Designing a minibinder against an Acinetobacter NlpC/P60 domain-containing protein

The binder covers a patch of this NlpC/P60 protein where the N-terminal helix lies beside several strands. Leucines and aromatic rings form the middle of the patch, with charged side chains around it. Every effect on binding described here comes from computed structures and predictions, and none has been measured in a laboratory.

Target sequence: MSEFNLQLLSLFEKHYDVQNYHCVHFVIDAAKYLFNKDYSKNFIGLTASLNDAIQTSRKTVIRNKHIKEPKNGCIVLMTSLTGSNHVGLFYGRKVLHLSETGTQYLSINCLKQFYTRFRYYEPLAHL

Starting binder: MEELEDRFFDIMFRLFMEALSGSDDDDDVEEAYRDFEELISSGFPPDVVLRFMRLFSFFRRNPGLSNSEKLRRFREFLESLA

Predicted complex (target, then binder):
């Protein structure tokens, strides 16, 4: 219990790096620590290319179910005002995600100040 | 008891993450405090709850506290539970 909880604290020490550690890597780590689930296979092409990872997750219906309302543990795809895509993890009633400014845990309503589009994906079990 | 521990840690981590993000609205805090009261009524140790609530109140009273300092103090609290 306590070692698992201390591992969670590492989420707040992560630094955004588009090549080595970006929002997709963060969601995979957060899901592992918070839900004991491996979401790595739900992001096809988890590579240095953030756009490829996000596009694949959004378009791969056999790995992720698009849902209309957020649920605990779902992937949240957020599109910024400039068209950039970001992902987070819905935990409790807010979105946990890594941005260029650090780890954030904000409600959907608060995030609407920065993002214009939200889509929710329930990760499906692996085959 | 493990269910009570898991529920406490879930509420505690959510409040801590809200404190780091500046998203700890009064409504969320009130709800968490009601959930803590329910945990205590169900048999969860009140001293653990009170120690966290004191730490969280300290974060709210000190808005200039850096996120690194909040994280350090929270780590110390978690280590004290081991």
């Amino acid at each position: 219990m306590s070692e698992f909880n201390l591992q969670l604290l590492s989420l707040f020490e992560k630094h955004y790096d588009v090549q080595n550690y970006h929002c997709v890597h963060f969601v995979i780590d957060a899901a592992k620590y918070l839900f004991n689930k491996d979401y790595s296979k739900n992001f096809i092409g988890l590579t240095a290319s953030l756009n490829d990872a996000i596009q694949t997750s959004r378009k791969t219906v056999i790995r992720n179910k698009h849902i209309k309302e957020p649920k605990n543990g779902c992937i949240v795809l957020m599109t910024s005002l400039t068209g950039s895509n970001h992902v987070g993890l819905f935990y409790g009633r807010k979105v946990l995600h890594l941005s260029e400014t650090g780890t954030q845990y904000l409600s959907i309503n608060c995030l609407k100040q920065f993002y214009t589009r939200f889509r929710y994906y329930e990760p499906l079990a692996h085959l | 008891m493990e269910e009570l521990e898991d529920r406490f840690f879930d509420i505690m981590f959510r409040l801590f993450m809200e404190a780091l993000s500046g998203s700890d609205d009064d409504d969320d805090v009130e709800e968490a405090y009601r959930d803590f009261e329910e945990l205590i009524s169900s048999g969860f140790p009140p001293d653990v709850v009170l120690r966290f609530m004191r730490l969280f109140s300290f974060f709210r009273r000190n808005p200039g506290l850096s996120n690194s300092e909040k994280l350090r103090r929270f780590r110390e609290f978690l280590e004290s539970l081991a």

The helical, 82-residue binder lays helix 1 across both parts of the site. Its helix 4 follows the target's helix, and its helix 2 faces the target's Arg93 and Lys94. Edits are always in the binder, and each mutant is made from the running best and compared with it.

Q: What does Met17Phe, in helix 1, do to the starting design?

A: Predicted binding is greatly improved, and this mutant becomes the running best. Met17 sits among the target's Phe12, Tyr91, Leu96 and Tyr105, and phenylalanine keeps the same neighbors. A broad, rigid ring probably fills this aromatic-rich hollow better than a flexible methionine.

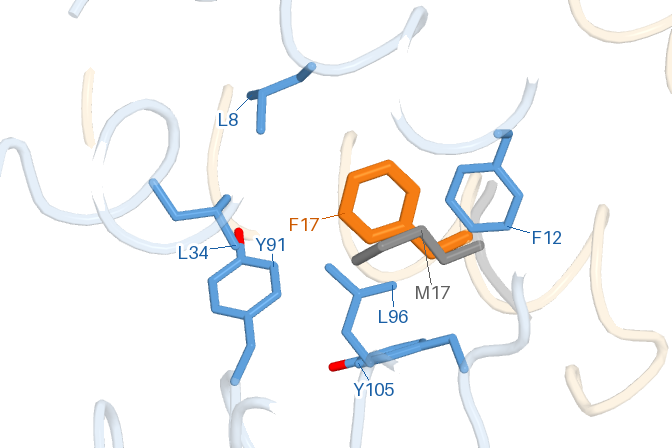
Met17Phe (old side chain gray, new one orange) is shown with target residues in blue, including Phe12, Tyr91, Leu96 and Tyr105. These views use one predicted model apiece and draw its polar contacts as dashes; the discussion ignores those that don't recur across predictions.

Q: How does Phe16Tyr, at the neighboring position, fare?

A: It is far inferior by the score and is dropped. Phe16 rests against the target's Leu9, whereas tyrosine meets Phe12 instead, and the binder's Leu78 loses touch with the target's Leu6. The added hydroxyl forms no hydrogen bond to the target, so it may be an uncompensated polar group in oily surroundings.

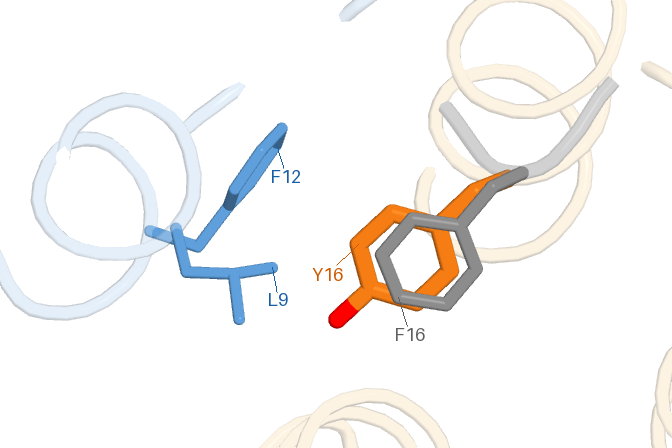
Phe16Tyr is shown with the target's Leu9 and Phe12.

Q: What follows from combining Asp10Tyr, Ser23Phe and Leu78Asp?

A: The combination is expected to hurt greatly and is discarded. In helix 1, Tyr10 touches the target's Asn72, Tyr91 and Gly92 but lacks the aspartate's hydrogen bonds to Tyr91. In the following loop, Phe23 gives up the serine's bonds to the target's Lys94 and Tyr105 backbone. In helix 4, Asp78 trades nonpolar contact with the target's Leu6 and Leu9 for a hydrogen bond to Asn5. Any of these losses could matter.

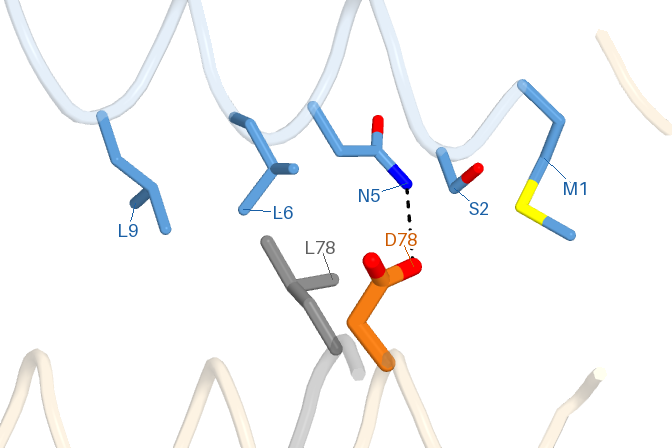
Leu78Asp is shown with the target's Asn5, Leu6 and Leu9.

Q: What is the effect of Phe13His, in helix 1?

A: Predicted binding is reduced, so Phe13 stays. The phenylalanine lies against the target's Asn5 and Leu8. Histidine keeps Leu8, reaches Tyr91 and hydrogen-bonds to Asn5, but that bond apparently does not repay the loss of a larger, more hydrophobic ring.

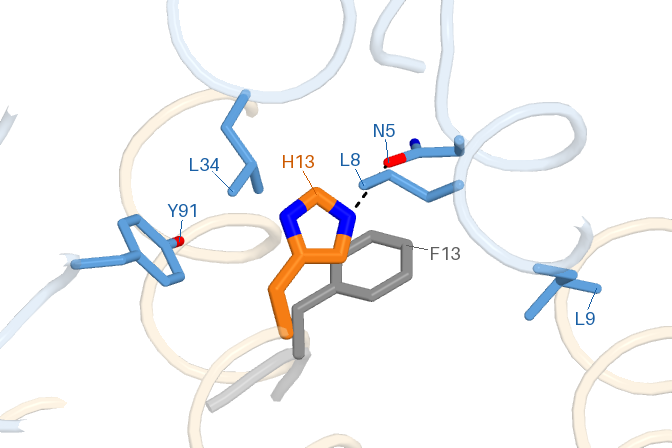
Phe13His is shown with the target's Asn5, Leu8 and Tyr91.

Q: What about Phe16Leu, Glu18Lys and Arg75Pro together?

A: They are predicted to be strongly deleterious and are not kept. The mutant cannot be placed reliably on the target, so only the old contacts offer clues. Phe16 touches the target's Leu9, while Glu18 and Arg75 form salt bridges with its Lys94 and Glu13, respectively. Lysine could repel Lys94, and proline could disrupt helix 4, but the causes cannot be separated.

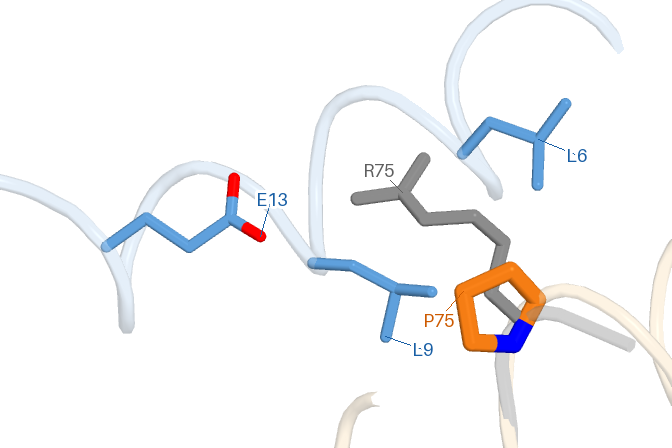
Arg75Pro, laid onto the earlier design's pose, is shown with the target's Leu6, Leu9 and Glu13.

Q: What does Phe74Met do in helix 4?

A: This edit is expected to help, and it joins Phe17 in the running best. Both side chains touch the target's Leu9. Elsewhere, the binder's Phe17 now reaches the target's Leu8, and the binder's Leu71 reaches Glu13. The more pliable methionine may let both binder helices settle closer.

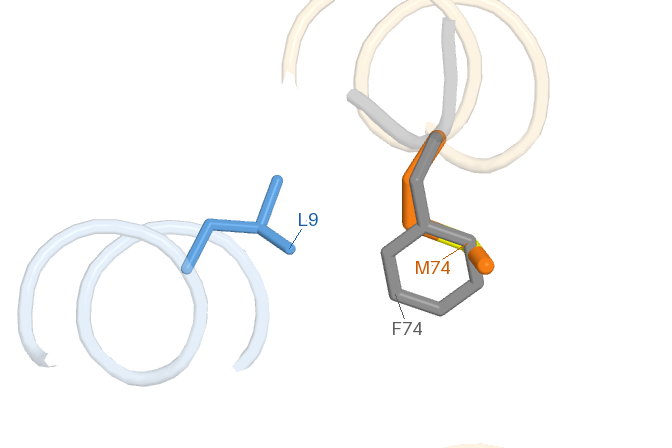
Phe74Met is shown with the target's Leu9.

Q: How do Phe9Gln, Arg14Tyr and Met74Ile perform as a set?

A: The mutant is inferior by the score and is set aside. Position 9 moves from the target's Asn5 to Phe4, Tyr14 keeps the target's Tyr91 and adds Gly92, and Ile74 still meets Leu9. The binder's Phe16 and Phe17 lose the target's Leu9 and Leu8, respectively, and its Asp10 loses a backbone hydrogen bond with Tyr91. Helix 1 seems less well seated, though no single edit can be blamed.

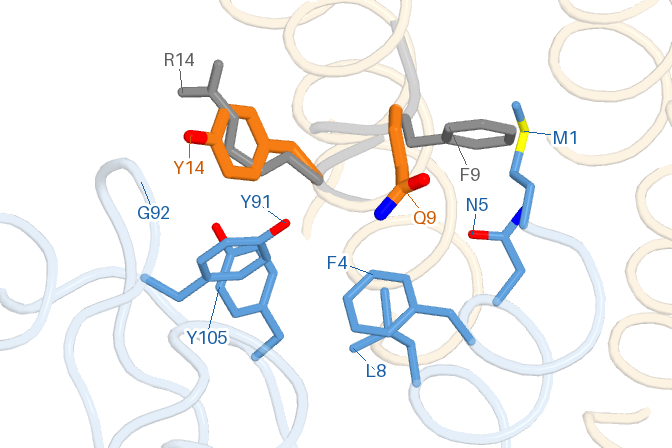
Arg14Tyr and Phe9Gln are shown with the target's Phe4, Asn5, Tyr91 and Gly92.

Q: What happens with Leu20His, near the end of helix 1?

A: The edit is expected to hurt, and leucine is retained. Both residues touch the target's Phe12, and the binder's Phe13 and Phe16 even gain contacts, so lost contacts do not explain the result. A polar ring may simply suit Phe12 less well than an aliphatic side chain.

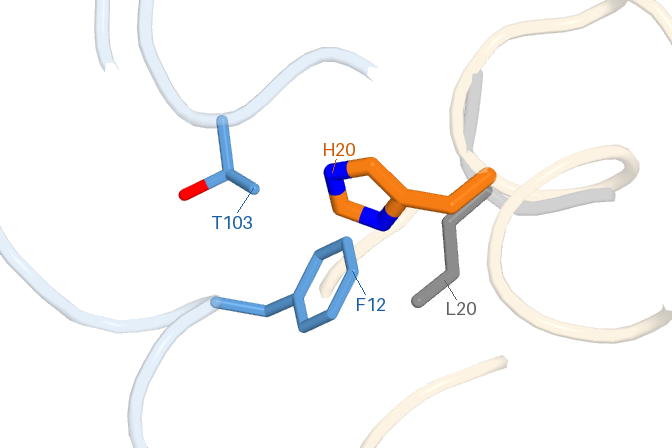
Leu20His is shown with the target's Phe12 and Thr103.

Q: Where do Phe17Ile, Ser23Lys and Glu31Lys lead?

A: Predicted binding is sharply reduced, and none is carried forward. No dependable bound arrangement emerges. Isoleucine removes the ring from the hollow between the target's helix and strands. The lysines replace a serine bonded to the target's Lys94 and a glutamate paired with its Arg93. Poorer filling and charge repulsion are both plausible causes.

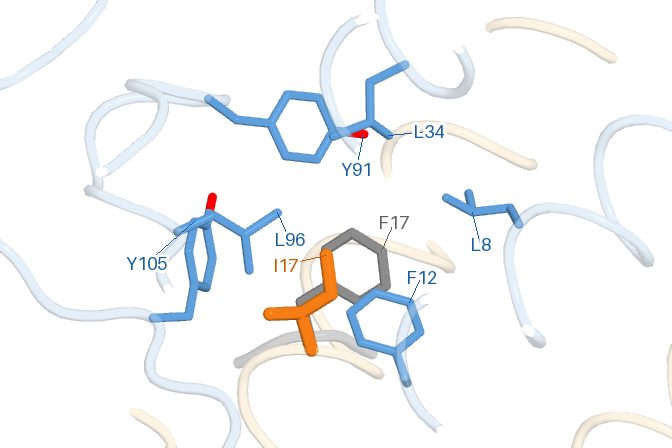
Phe17Ile is shown with the target's Leu8, Phe12, Tyr91, Leu96 and Tyr105.

Q: What comes of Glu2Ser, Glu18Ser and Glu79Arg?

A: Together they are predicted to be beneficial, and all three enter the running best. Position 2, at the binder's N-terminus, has no lasting target contact before or after. Position 79, in helix 4, only grazes the target, first at Met1 and now at Leu6. Ser18 replaces the salt bridge to the target's Lys94 with a hydrogen bond and gives up contact with Tyr105. Meanwhile, the binder's Phe13 gains the target's Leu9, and its Ser21 gains Gln104. The credit cannot be divided, but the salt bridge at position 18 appears dispensable.

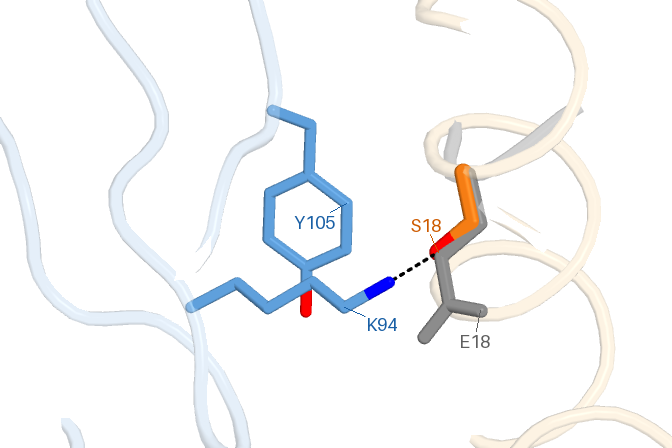
Glu18Ser is shown with the target's Lys94 and Tyr105.

Q: How does Glu31Asp, in helix 2, compare?

A: Predicted binding is essentially unchanged, and Glu31 stays. Either acid forms a salt bridge with the target's Arg93, whose long, flexible side chain can probably accommodate the difference in reach.

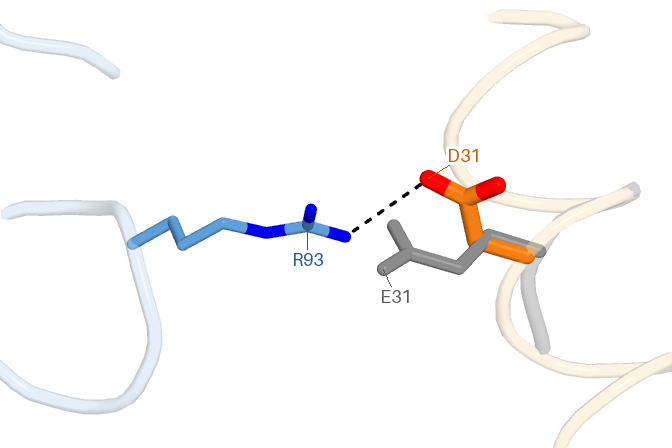
Glu31Asp is shown with the target's Arg93.

Q: What does Leu20Tyr do?

A: It is predicted to be deleterious and is left out. Tyrosine keeps the leucine's contact with the target's Phe12 and adds a hydrogen bond to that residue's backbone. However, the binder's Arg14, Leu71 and Arg75 lose close contact with the target's Tyr105, Glu13 and Leu9, respectively. Taken with the histidine result, this suggests that a ring with a polar group fits less comfortably here than leucine.

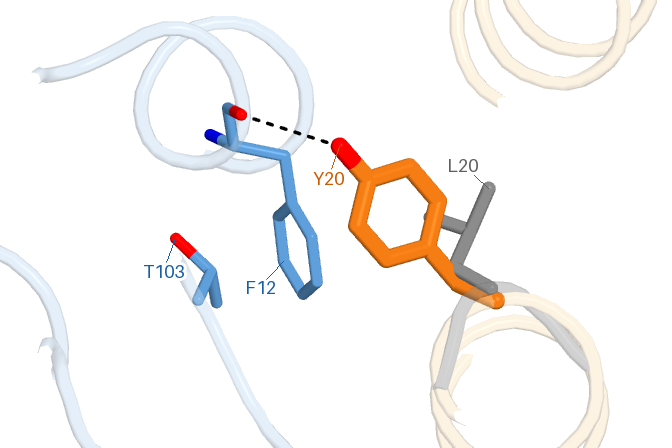
Leu20Tyr is shown with the target's Phe12 and Thr103.

Q: What is the result of Leu78Val, in helix 4?

A: The mutant is about level by the score, so the running best keeps leucine. Leu78 touches the target's Asn5 and Leu9, while valine touches Leu6 instead. This edge of the interface seems to accept a smaller nonpolar side chain.

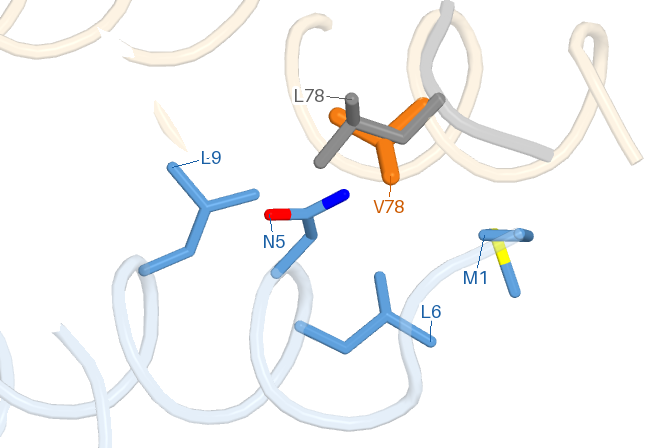
Leu78Val is shown with the target's Asn5, Leu6 and Leu9.

Q: How does the design respond to Phe17Pro?

A: This edit is expected to hurt severely, and Phe17 remains. The predicted placement on the target becomes unreliable. Proline removes the ring that touches the target's Leu8, Phe12, Tyr91, Leu96 and Tyr105, and it lacks the amide hydrogen that a helical backbone uses for bonding. It probably both empties the hollow and distorts helix 1.

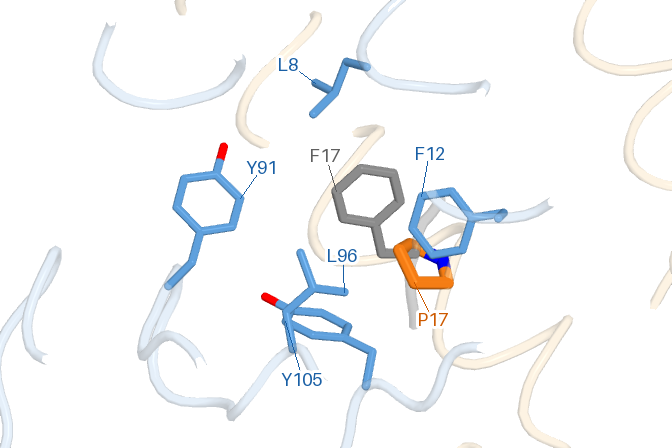
Phe17Pro is shown with the target's Leu8, Phe12, Tyr91, Leu96 and Tyr105.

Q: What does Ala82Gln do at the binder's C-terminus?

A: It is predicted to be neutral and is not adopted. Neither residue makes sustained contact with the target, which probably explains the indifference.

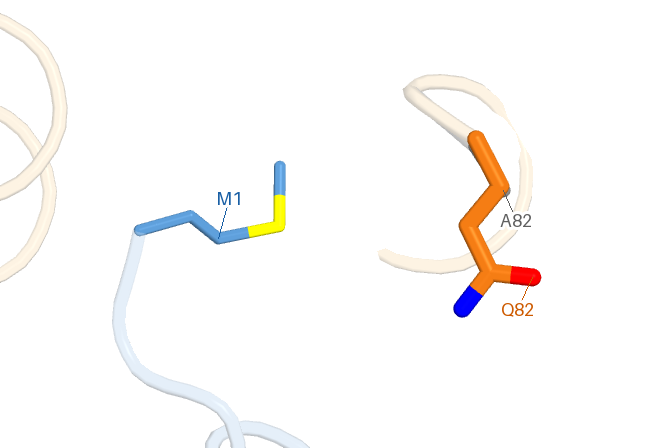
Ala82Gln is shown with the target's Met1.

Q: What is the effect of Arg14Trp, in helix 1?

A: Predicted binding is greatly reduced, so arginine is kept. Arg14 lies along the target's Tyr91 and Tyr105. Tryptophan keeps Tyr105 but exchanges Tyr91 for Arg93, and the binder's Asp10 loses its backbone hydrogen bond with Tyr91. That bond also disappears in the mutant containing Arg14Tyr, hinting that a bulky ring here disturbs the fit around Tyr91.

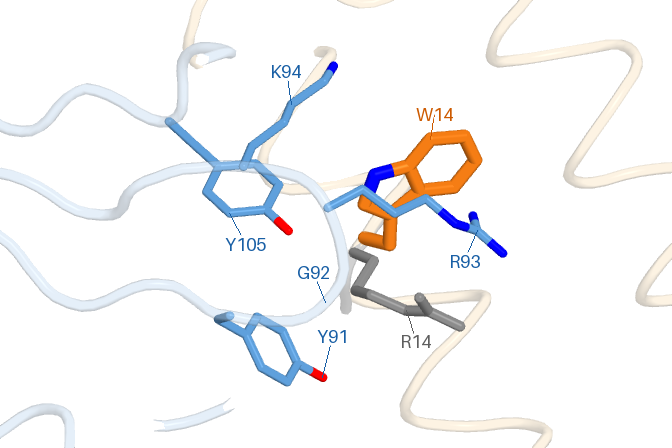
Arg14Trp is shown with the target's Tyr91, Arg93 and Tyr105.

The best design overall carries Glu2Ser, Met17Phe, Glu18Ser, Phe74Met and Glu79Arg. It is far superior to the start by the score, and its interface is predicted with confidence.

Final binder: MSELEDRFFDIMFRLFFSALSGSDDDDDVEEAYRDFEELISSGFPPDVVLRFMRLFSFFRRNPGLSNSEKLRRMREFLRSLA

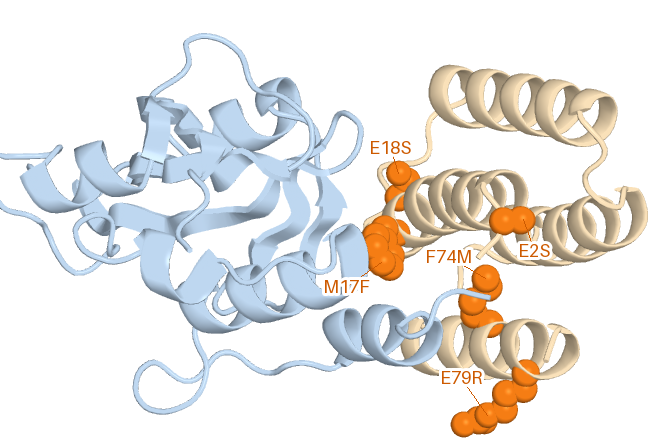
The final complex has the target in pale blue and the binder in pale orange, with side chains that differ from the start as orange spheres.

For this target, the predictions favor a hydrophobic center built on the binder's Phe17, which bridges the target's Leu8 and Phe12 on one side and Tyr91, Leu96 and Tyr105 on the other. Along the target's helix, they prefer phenylalanine at binder positions 13 and 16, leucine at 20 and methionine at 74. Position 78 accepts leucine or valine, and the binder's Leu71, never varied, adds to this nonpolar face.

Around that center, the favored design has polar partners: Asp10 and Arg14 at the target's Tyr91, Ser18 and Asp28 at Lys94, and Ser21 and Ser23 at the Tyr105 backbone. Either acid at position 31 pairs with the target's Arg93, and the binder's Arg75 pairs with Glu13. Of these positions, only 14 and 31 are tested by single edits, so the others are less firmly established.

The predictions argue against polar rings at binder positions 13, 16 and 20, even when they add a hydrogen bond, and against tryptophan at 14 or proline at 17. More tentatively, because the evidence comes from combined edits, they discourage proline within helix 4 and lysines facing the target's Arg93 and Lys94.